A minibinder against the plasmid maintenance system killer protein

The target is the plasmid maintenance system killer protein of Halothermothrix orenii. Its site combines helical surfaces with strands near the N-terminus and offers a mixture of nonpolar, polar and charged side chains. Everything said here about structures and binding comes from computed predictions, not measurements.

The target sequence is MILEFKSKKLLKLYTKHKKAQKKFGVKTARILVRRLNELQAFENLAQVPHKPPYRRHKLSGKYKGFFAVDVIGGYRIVFKPIIDSDRDIEEIPLHEINKIEIWEVTDYHD

The starting binder sequence is MSLIDKVAKEIEKHFKTNPKILKRIIRYVKSEKGLSEKEKVKKLIDYIKLLALATKLSLEEAERRLEKAAQ

Here is the predicted structure of the unmutated complex.
Amino acid sequence: MILEFKSKKLLKLYTKHKKAQKKFGVKTARILVRRLNELQAFENLAQVPHKPPYRRHKLSGKYKGFFAVDVIGGYRIVFKPIIDSDRDIEEIPLHEINKIEIWEVTDYHD
Amino acid sequence: MSLIDKVAKEIEKHFKTNPKILKRIIRYVKSEKGLSEKEKVKKLIDYIKLLALATKLSLEEAERRLEKAAQ
């Protein structure tokens, strides 16, 4: 998929890898880069497995319309589809989603 | 030939890993509206940095595992 980034700060996580290492630690930063590259490799969101290690799933509440995939150690990549119109994200089949915007990488305690 | 075309050809010549992903990124960046040629080149290079970094980190991890196994 095509990855867009919500902010330049997020973009720096893989143009300046030492920043990610300081924020998350060496192992988590490595897995983060791997997960982002794997998201680029998948053609559409339907191809991203719902099972581990990805656990791709929809978010709810204030994150309605967003998805998450796992990194490691409770860290997750939170992203939303980029669509070319004002179509409802809930009506778009996952196999039609080929572009996503990365919003945050967080330690998620559910 | 545009600047983005010249840069894309050069990258494809030297960056042989993940050719399908690379072609998808190049097609996307070329089609971007509202970007100058210089901005398209910068955006393309940022995508290539992610691919290169992922490859580098995977090779470093493999090398570390081989070194530990040899001890």
């Amino acid at each position: 998929m095509i990855l867009e980034f919500k902010s330049k700060k997020l973009l720096k996580l893989y143009t300046k890898h030492k920043k990610a290492q300081k924020k998350f630690g060496v192992k988590t930063a490595r897995i983060l880069v791997r997960r982002l590259n794997e998201l680029q490799a998948f053609e559409n969101l339907a191809q991203v497995p719902h099972k581990p290690p990805y656990r791709r799933h929809k978010l709810s509440g204030k994150y309605k319309g967003f998805f998450a995939v796992d990194v490691i150690g409770g860290y997750r990549i939170v992203f939303k589809p980029i669509i070319d119109s004002d179509r409802d994200i809930e009506e778009i089949p996952l196999h039609e989603i080929n572009k996503i915007e990365i919003w945050e990488v967080t330690d998620y305690h559910d | 030939m545009s600047l983005i075309d010249k840069v894309a050809k050069e990258i494809e010549k030297h960056f042989k890993t993940n050719p399908k992903i690379l072609k998808r990124i190049i097609r996307y960046v070329k089609s971007e509206k509202g970007l100058s040629e210089k901005e398209k080149v910068k955006k393309l290079i940022d995508y290539i940095k992610l691919l290169a970094l992922a490859t580098k980190l995977s090779l470093e991890e493999a090398e570390r595992r081989l070194e530990k196994a040899a001890q």

The binder meets the site with two helices. Each variant is made from the current lead, the best design so far, and compared with it. Swaps are carried forward only when a variant takes the lead.

R24V/Y28H in the binder's first helix is expected to lower affinity sharply, and the complex can no longer be modelled reliably. In the lead, R24 lies against target I2 and E43 and hydrogen-bonds to the backbone of Q40. Binder Y28 rests on target I2, E4 and K99, with a hydrogen bond to E4. The shorter replacements probably cannot reach these partners, though their effects cannot be separated.

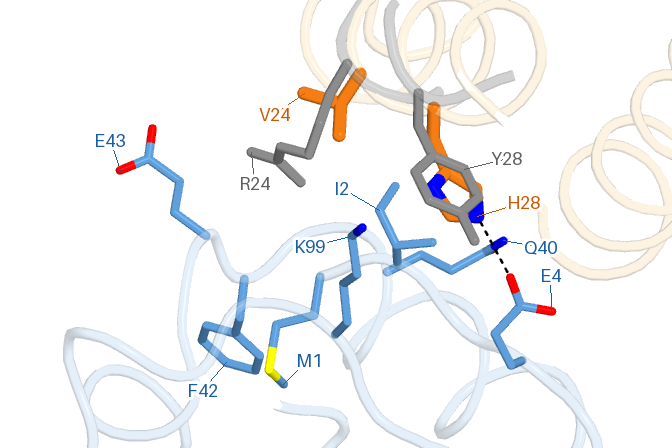
R24V/Y28H near target I2, E4, Q40, E43 and K99, with old side chains in gray, new ones in orange and target residues in blue. The close-ups each come from a single predicted structure, whose polar contacts are dashed; only those that persist from model to model count as bonds in the text.

Following L50D, the binder is predicted to bind much more weakly, with no dependable placement on the target. L50, in the second helix, only grazes target Y14, V33, L36 and Q40. These surroundings are largely nonpolar, so aspartate would probably give up water without finding a compensating charge.

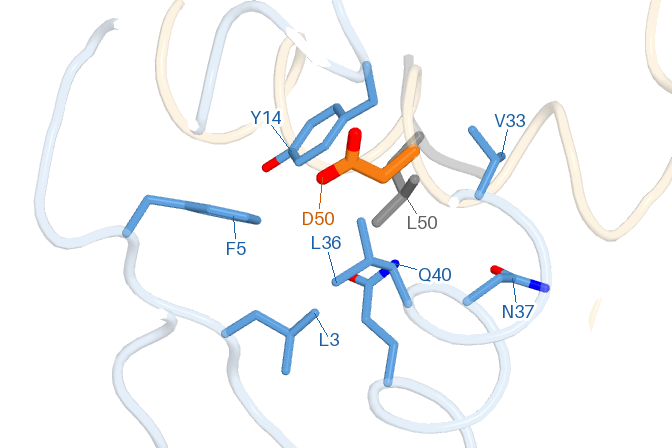
L50D laid onto the earlier design's pose, with target L3, F5, Y14, V33, L36, N37 and Q40.

The R24Y variant looks like a far worse binder in the model, and its position is uncertain. Tyrosine is large, but lacks the flexibility and positive charge with which arginine reaches the target's Q40 backbone beside acidic E43. Bulk alone seems insufficient here.

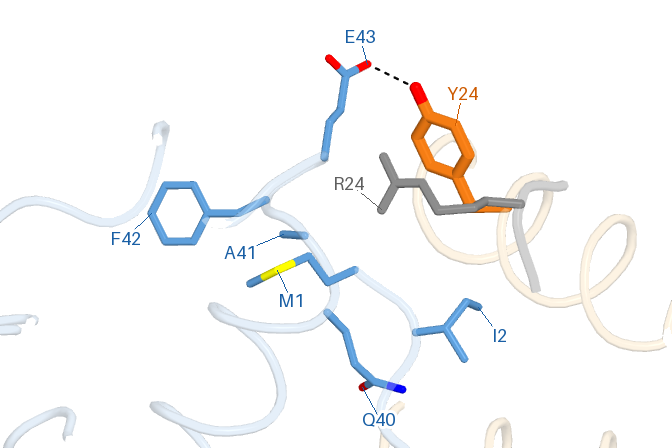
R24Y with target M1, I2, Q40, A41, F42 and E43.

L57F is predicted to render the binder less potent at binding the target. L57, in the second helix, nestles against target H17, R30 and V33, whereas phenylalanine makes no lasting contact. Elsewhere, binder L50 gains a backbone hydrogen bond to target N37, and binder K49 approaches the similarly charged target K16. The rigid ring may fit poorly and shift the helix.

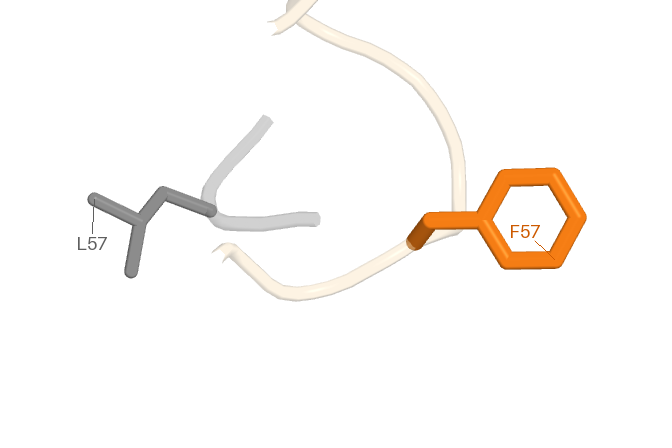
L57F with the old binder laid onto the new pose, where no target residue is near enough to be drawn.

Applied to the second helix, L51K/L53A is predicted to be highly detrimental to binding, leaving no trustworthy complex. Binder L51 only skims target N37 and Q40, while L53 presses against target H17 and V33. Trimming that contact and adding a charge nearby could each contribute.

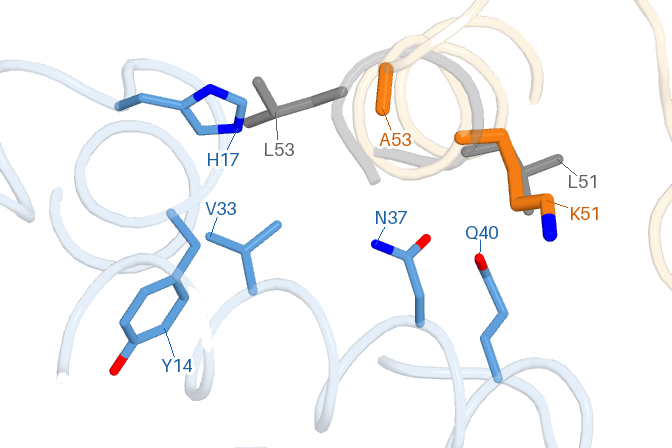
L51K/L53A with target Y14, H17, V33, N37 and Q40.

Predicted binding deteriorates after D46V. Binder D46, in the second helix, sits at the fringe of target L11 and T15, and valine makes firmer contact with L11. That gain does not explain the decline, although valine's modest tendency to form helices may matter.

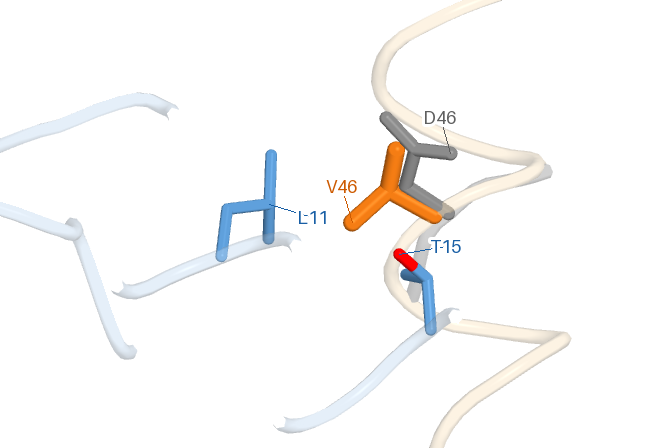
D46V with target L11 and T15.

L53S in the binder is expected to lower affinity. Leucine's contact with target H17 and V33 gives way to a faint touch on V33 and N37. Binder L57 also loses its hold on target H17, R30 and V33, and binder K42 nears another positive charge, target K12. A substantial nonpolar side chain at 53 thus appears to seat the neighboring turn of helix as well, consistent with the earlier alanine variant.

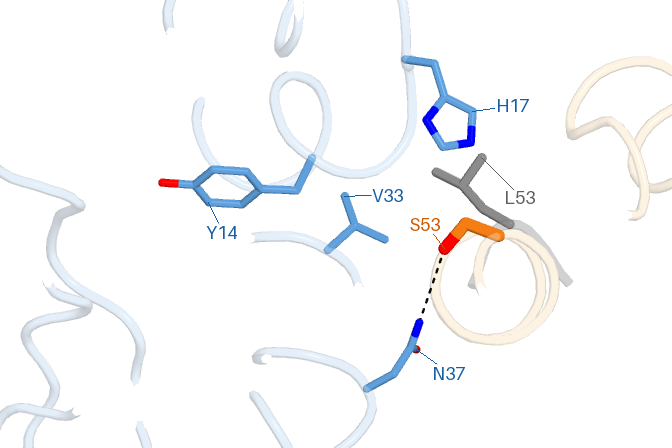
L53S with target Y14, H17, V33 and N37.

Following L50M, the binder is predicted to bind more strongly, and this variant becomes the current lead. Where leucine made only glancing contacts, methionine settles against target F5, L11 and Y14. Binder I21 also gains contact with target Q40. The longer, flexible side chain seems to reach farther into a nonpolar patch that aspartate would suit poorly.

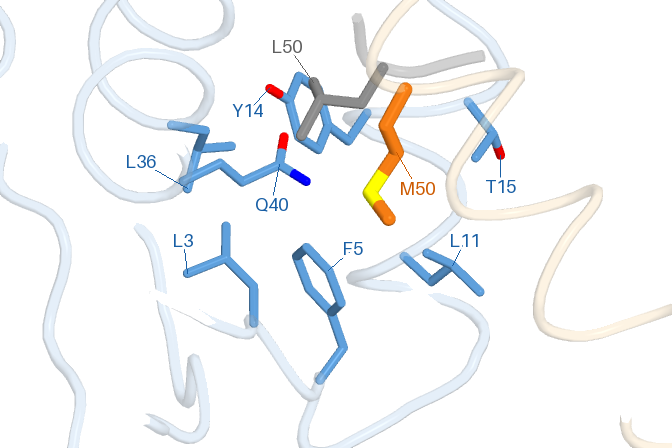
L50M with target L3, F5, L11, Y14, T15, L36 and Q40.

The I25S variant looks neither better nor worse than the current lead in the model, and is not retained. Binder I25, in the first helix, brushes target I2 and Q40, and serine brushes only I2. There seems to be little direct contact to lose.

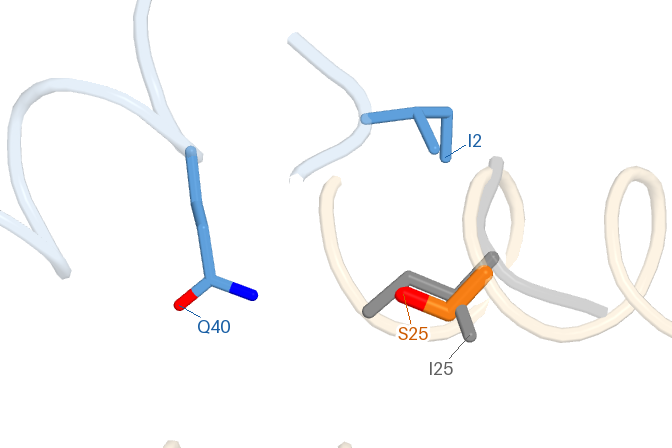
I25S with target I2 and Q40.

M50Q/L57M is predicted to render the binder much less potent, and no reliable binding arrangement emerges. In the lead, M50 covers target F5, L11 and Y14, while L57 meets target H17 and V33. Glutamine has roughly methionine's length but a polar tip, which may be unwelcome here, as aspartate appears to be. The swap at 57 could also be responsible.

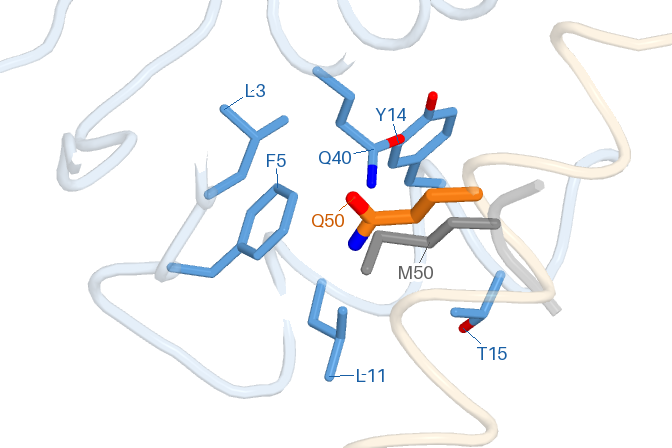
M50Q laid onto the earlier design's pose, with target L3, F5, L11, Y14, T15 and Q40.

N18Q/R64M is predicted to be beneficial for binding, and both swaps pass into the current lead. In the first helix, N18 has no persistent partner, whereas the longer glutamine hydrogen-bonds to target N37. In the second, methionine removes the positive charge of R64 from beside target R30, which it touches only lightly. Binder E61 also gains a salt bridge with target R34. Both the new bonds and the relief of repulsion could help, and this variant cannot apportion the credit.

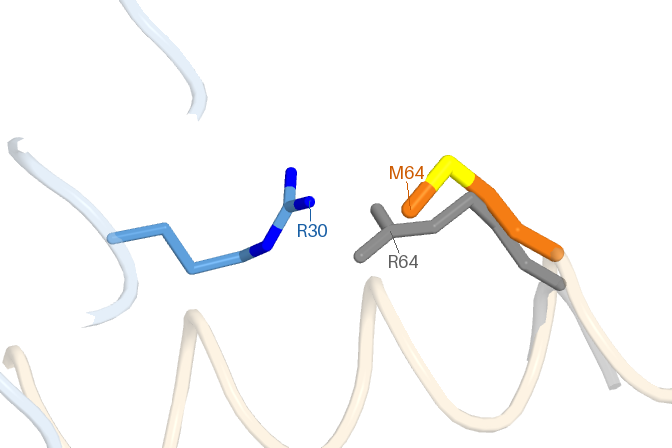
R64M with target R30.

Modelled binding deteriorates after I21Q. Isoleucine, in the first helix, lies against target Q40 and A41. Glutamine keeps the Q40 contact and hydrogen-bonds to the backbone of target M1 and Q40, but loses A41, while binder R24 loses target I2. The new bonds apparently fail to repay the lost nonpolar contact and the cost of stripping water from an amide.

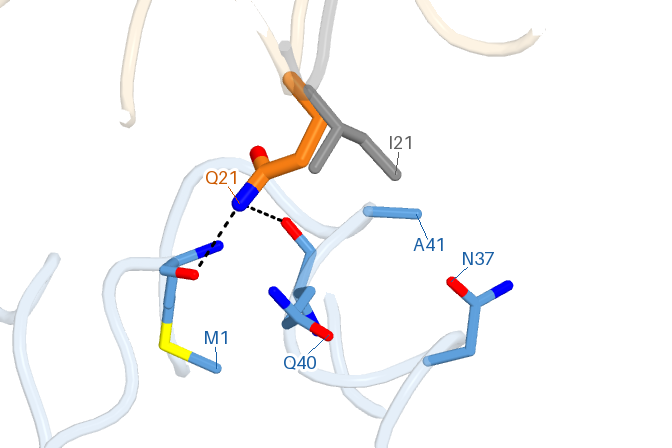
I21Q with target M1, N37, Q40 and A41.

R24Q/L51Y in the binder is expected to lower affinity greatly, with the complex left in doubt. In the lead, R24 contacts target I2 and bonds to the Q40 backbone, while L51 just reaches target N37 and Q40. Glutamine is shorter than arginine and neutral, and tyrosine could crowd the interface. The result agrees with the other replacements of R24, though only R24Y isolates that position.

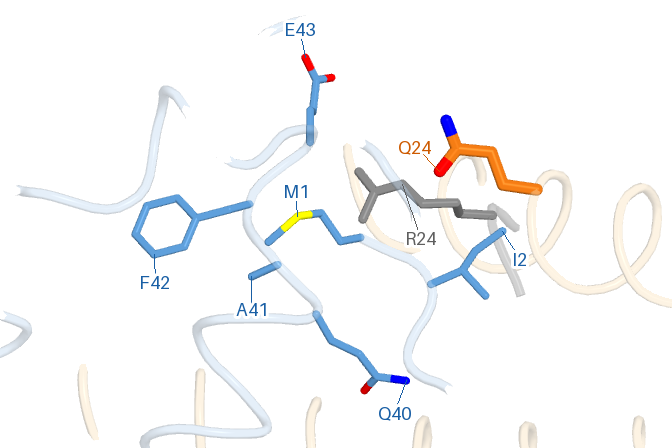
R24Q with target M1, I2, Q40, A41, F42 and E43.

Following Q18D, the binder is predicted to bind more weakly. The hydrogen bond to target N37 disappears, and binder L53 loses contact with target Y14. Gains between binder K20 and target E43, a salt bridge, and between binder Y47 and target L3 do not compensate. Aspartate, like the original asparagine, is probably too short to reach N37, though its charge may also count.

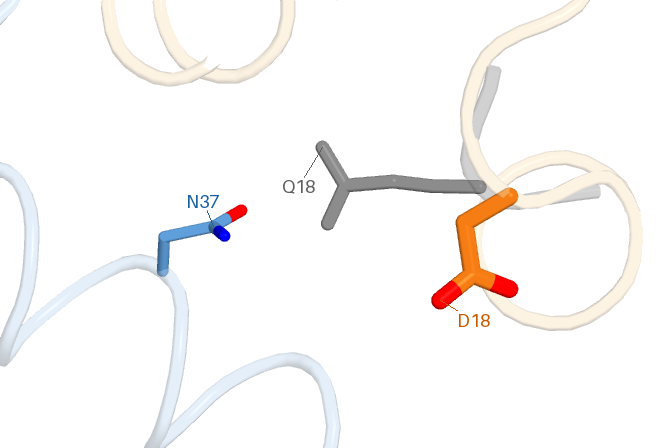
Q18D with target N37.

The K43R variant looks like a worse binder than the current lead in the model. Lysine and arginine at this second-helix position both form a salt bridge with target E4, so the contacts do not account for the difference.

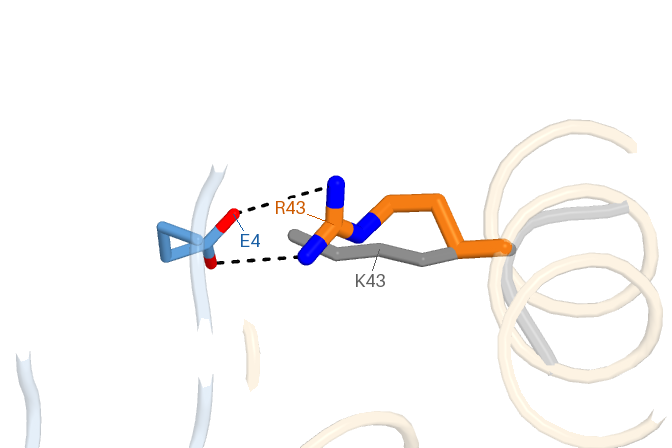
K43R with target E4.

I25S, now made in the lead carrying N18Q/R64M, is predicted to render the binder far more potent, and it is retained. Serine again only brushes target I2, where isoleucine also brushed Q40. Binder T17 gains contact with target A41, and binder R24 gains a hydrogen bond to the A41 backbone. Meanwhile R24 loses target I2, and binder M50 loses target L11. The smaller side chain may let the first helix settle toward A41, but the same swap was neutral earlier, so any benefit seems to depend on the surrounding sequence.

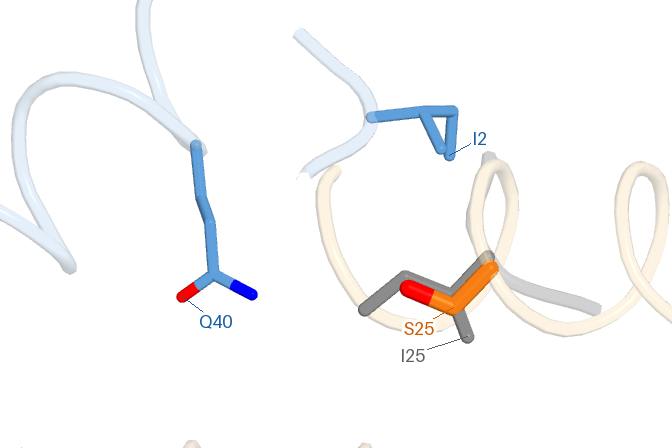
I25S with target I2 and Q40.

The best design carries N18Q/I25S/L50M/R64M. It is predicted to bind far better than the starting binder, and its interface is modelled with confidence.

Its sequence is MSLIDKVAKEIEKHFKTQPKILKRSIRYVKSEKGLSEKEKVKKLIDYIKMLALATKLSLEEAEMRLEKAAQ

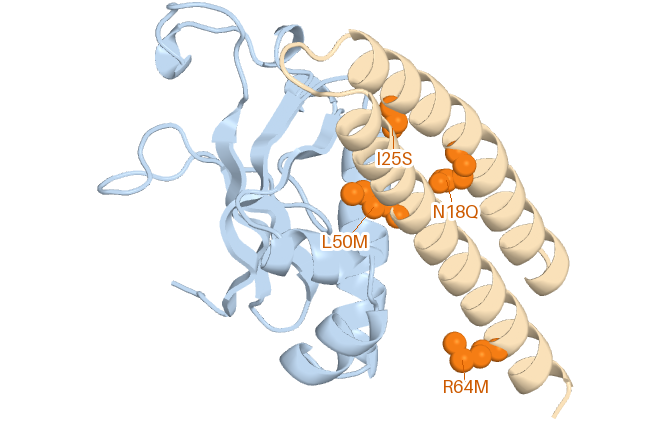
The final complex, with the target in pale blue, the binder in pale orange and side chains that differ from the start as orange spheres.

For this target, the predictions favor a nonpolar face on the binder's second helix. Methionine at 50 reaches target F5, Y14 and T15, while leucines at 53 and 57 cover target H17 and V33. On the first helix they favor isoleucine at 21 against target Q40 and A41, arginine at 24 bonding to the backbone of those residues, and glutamine at 18 reaching target N37. Serine at 25 and methionine at 64 are favored in combination with the other retained swaps. Binder Y28 and K43 engage target E4, and binder Y47 bonds to the target's L3 backbone. Binder E61 pairs with target R34, although it and Y47 were never varied.

The predictions argue against aspartate at binder positions 18 or 50, glutamine at 21, serine at 53, phenylalanine at 57 and replacing R24. They also disfavor valine at 46 and arginine at 43, where an added or preserved contact still comes with weaker computed binding.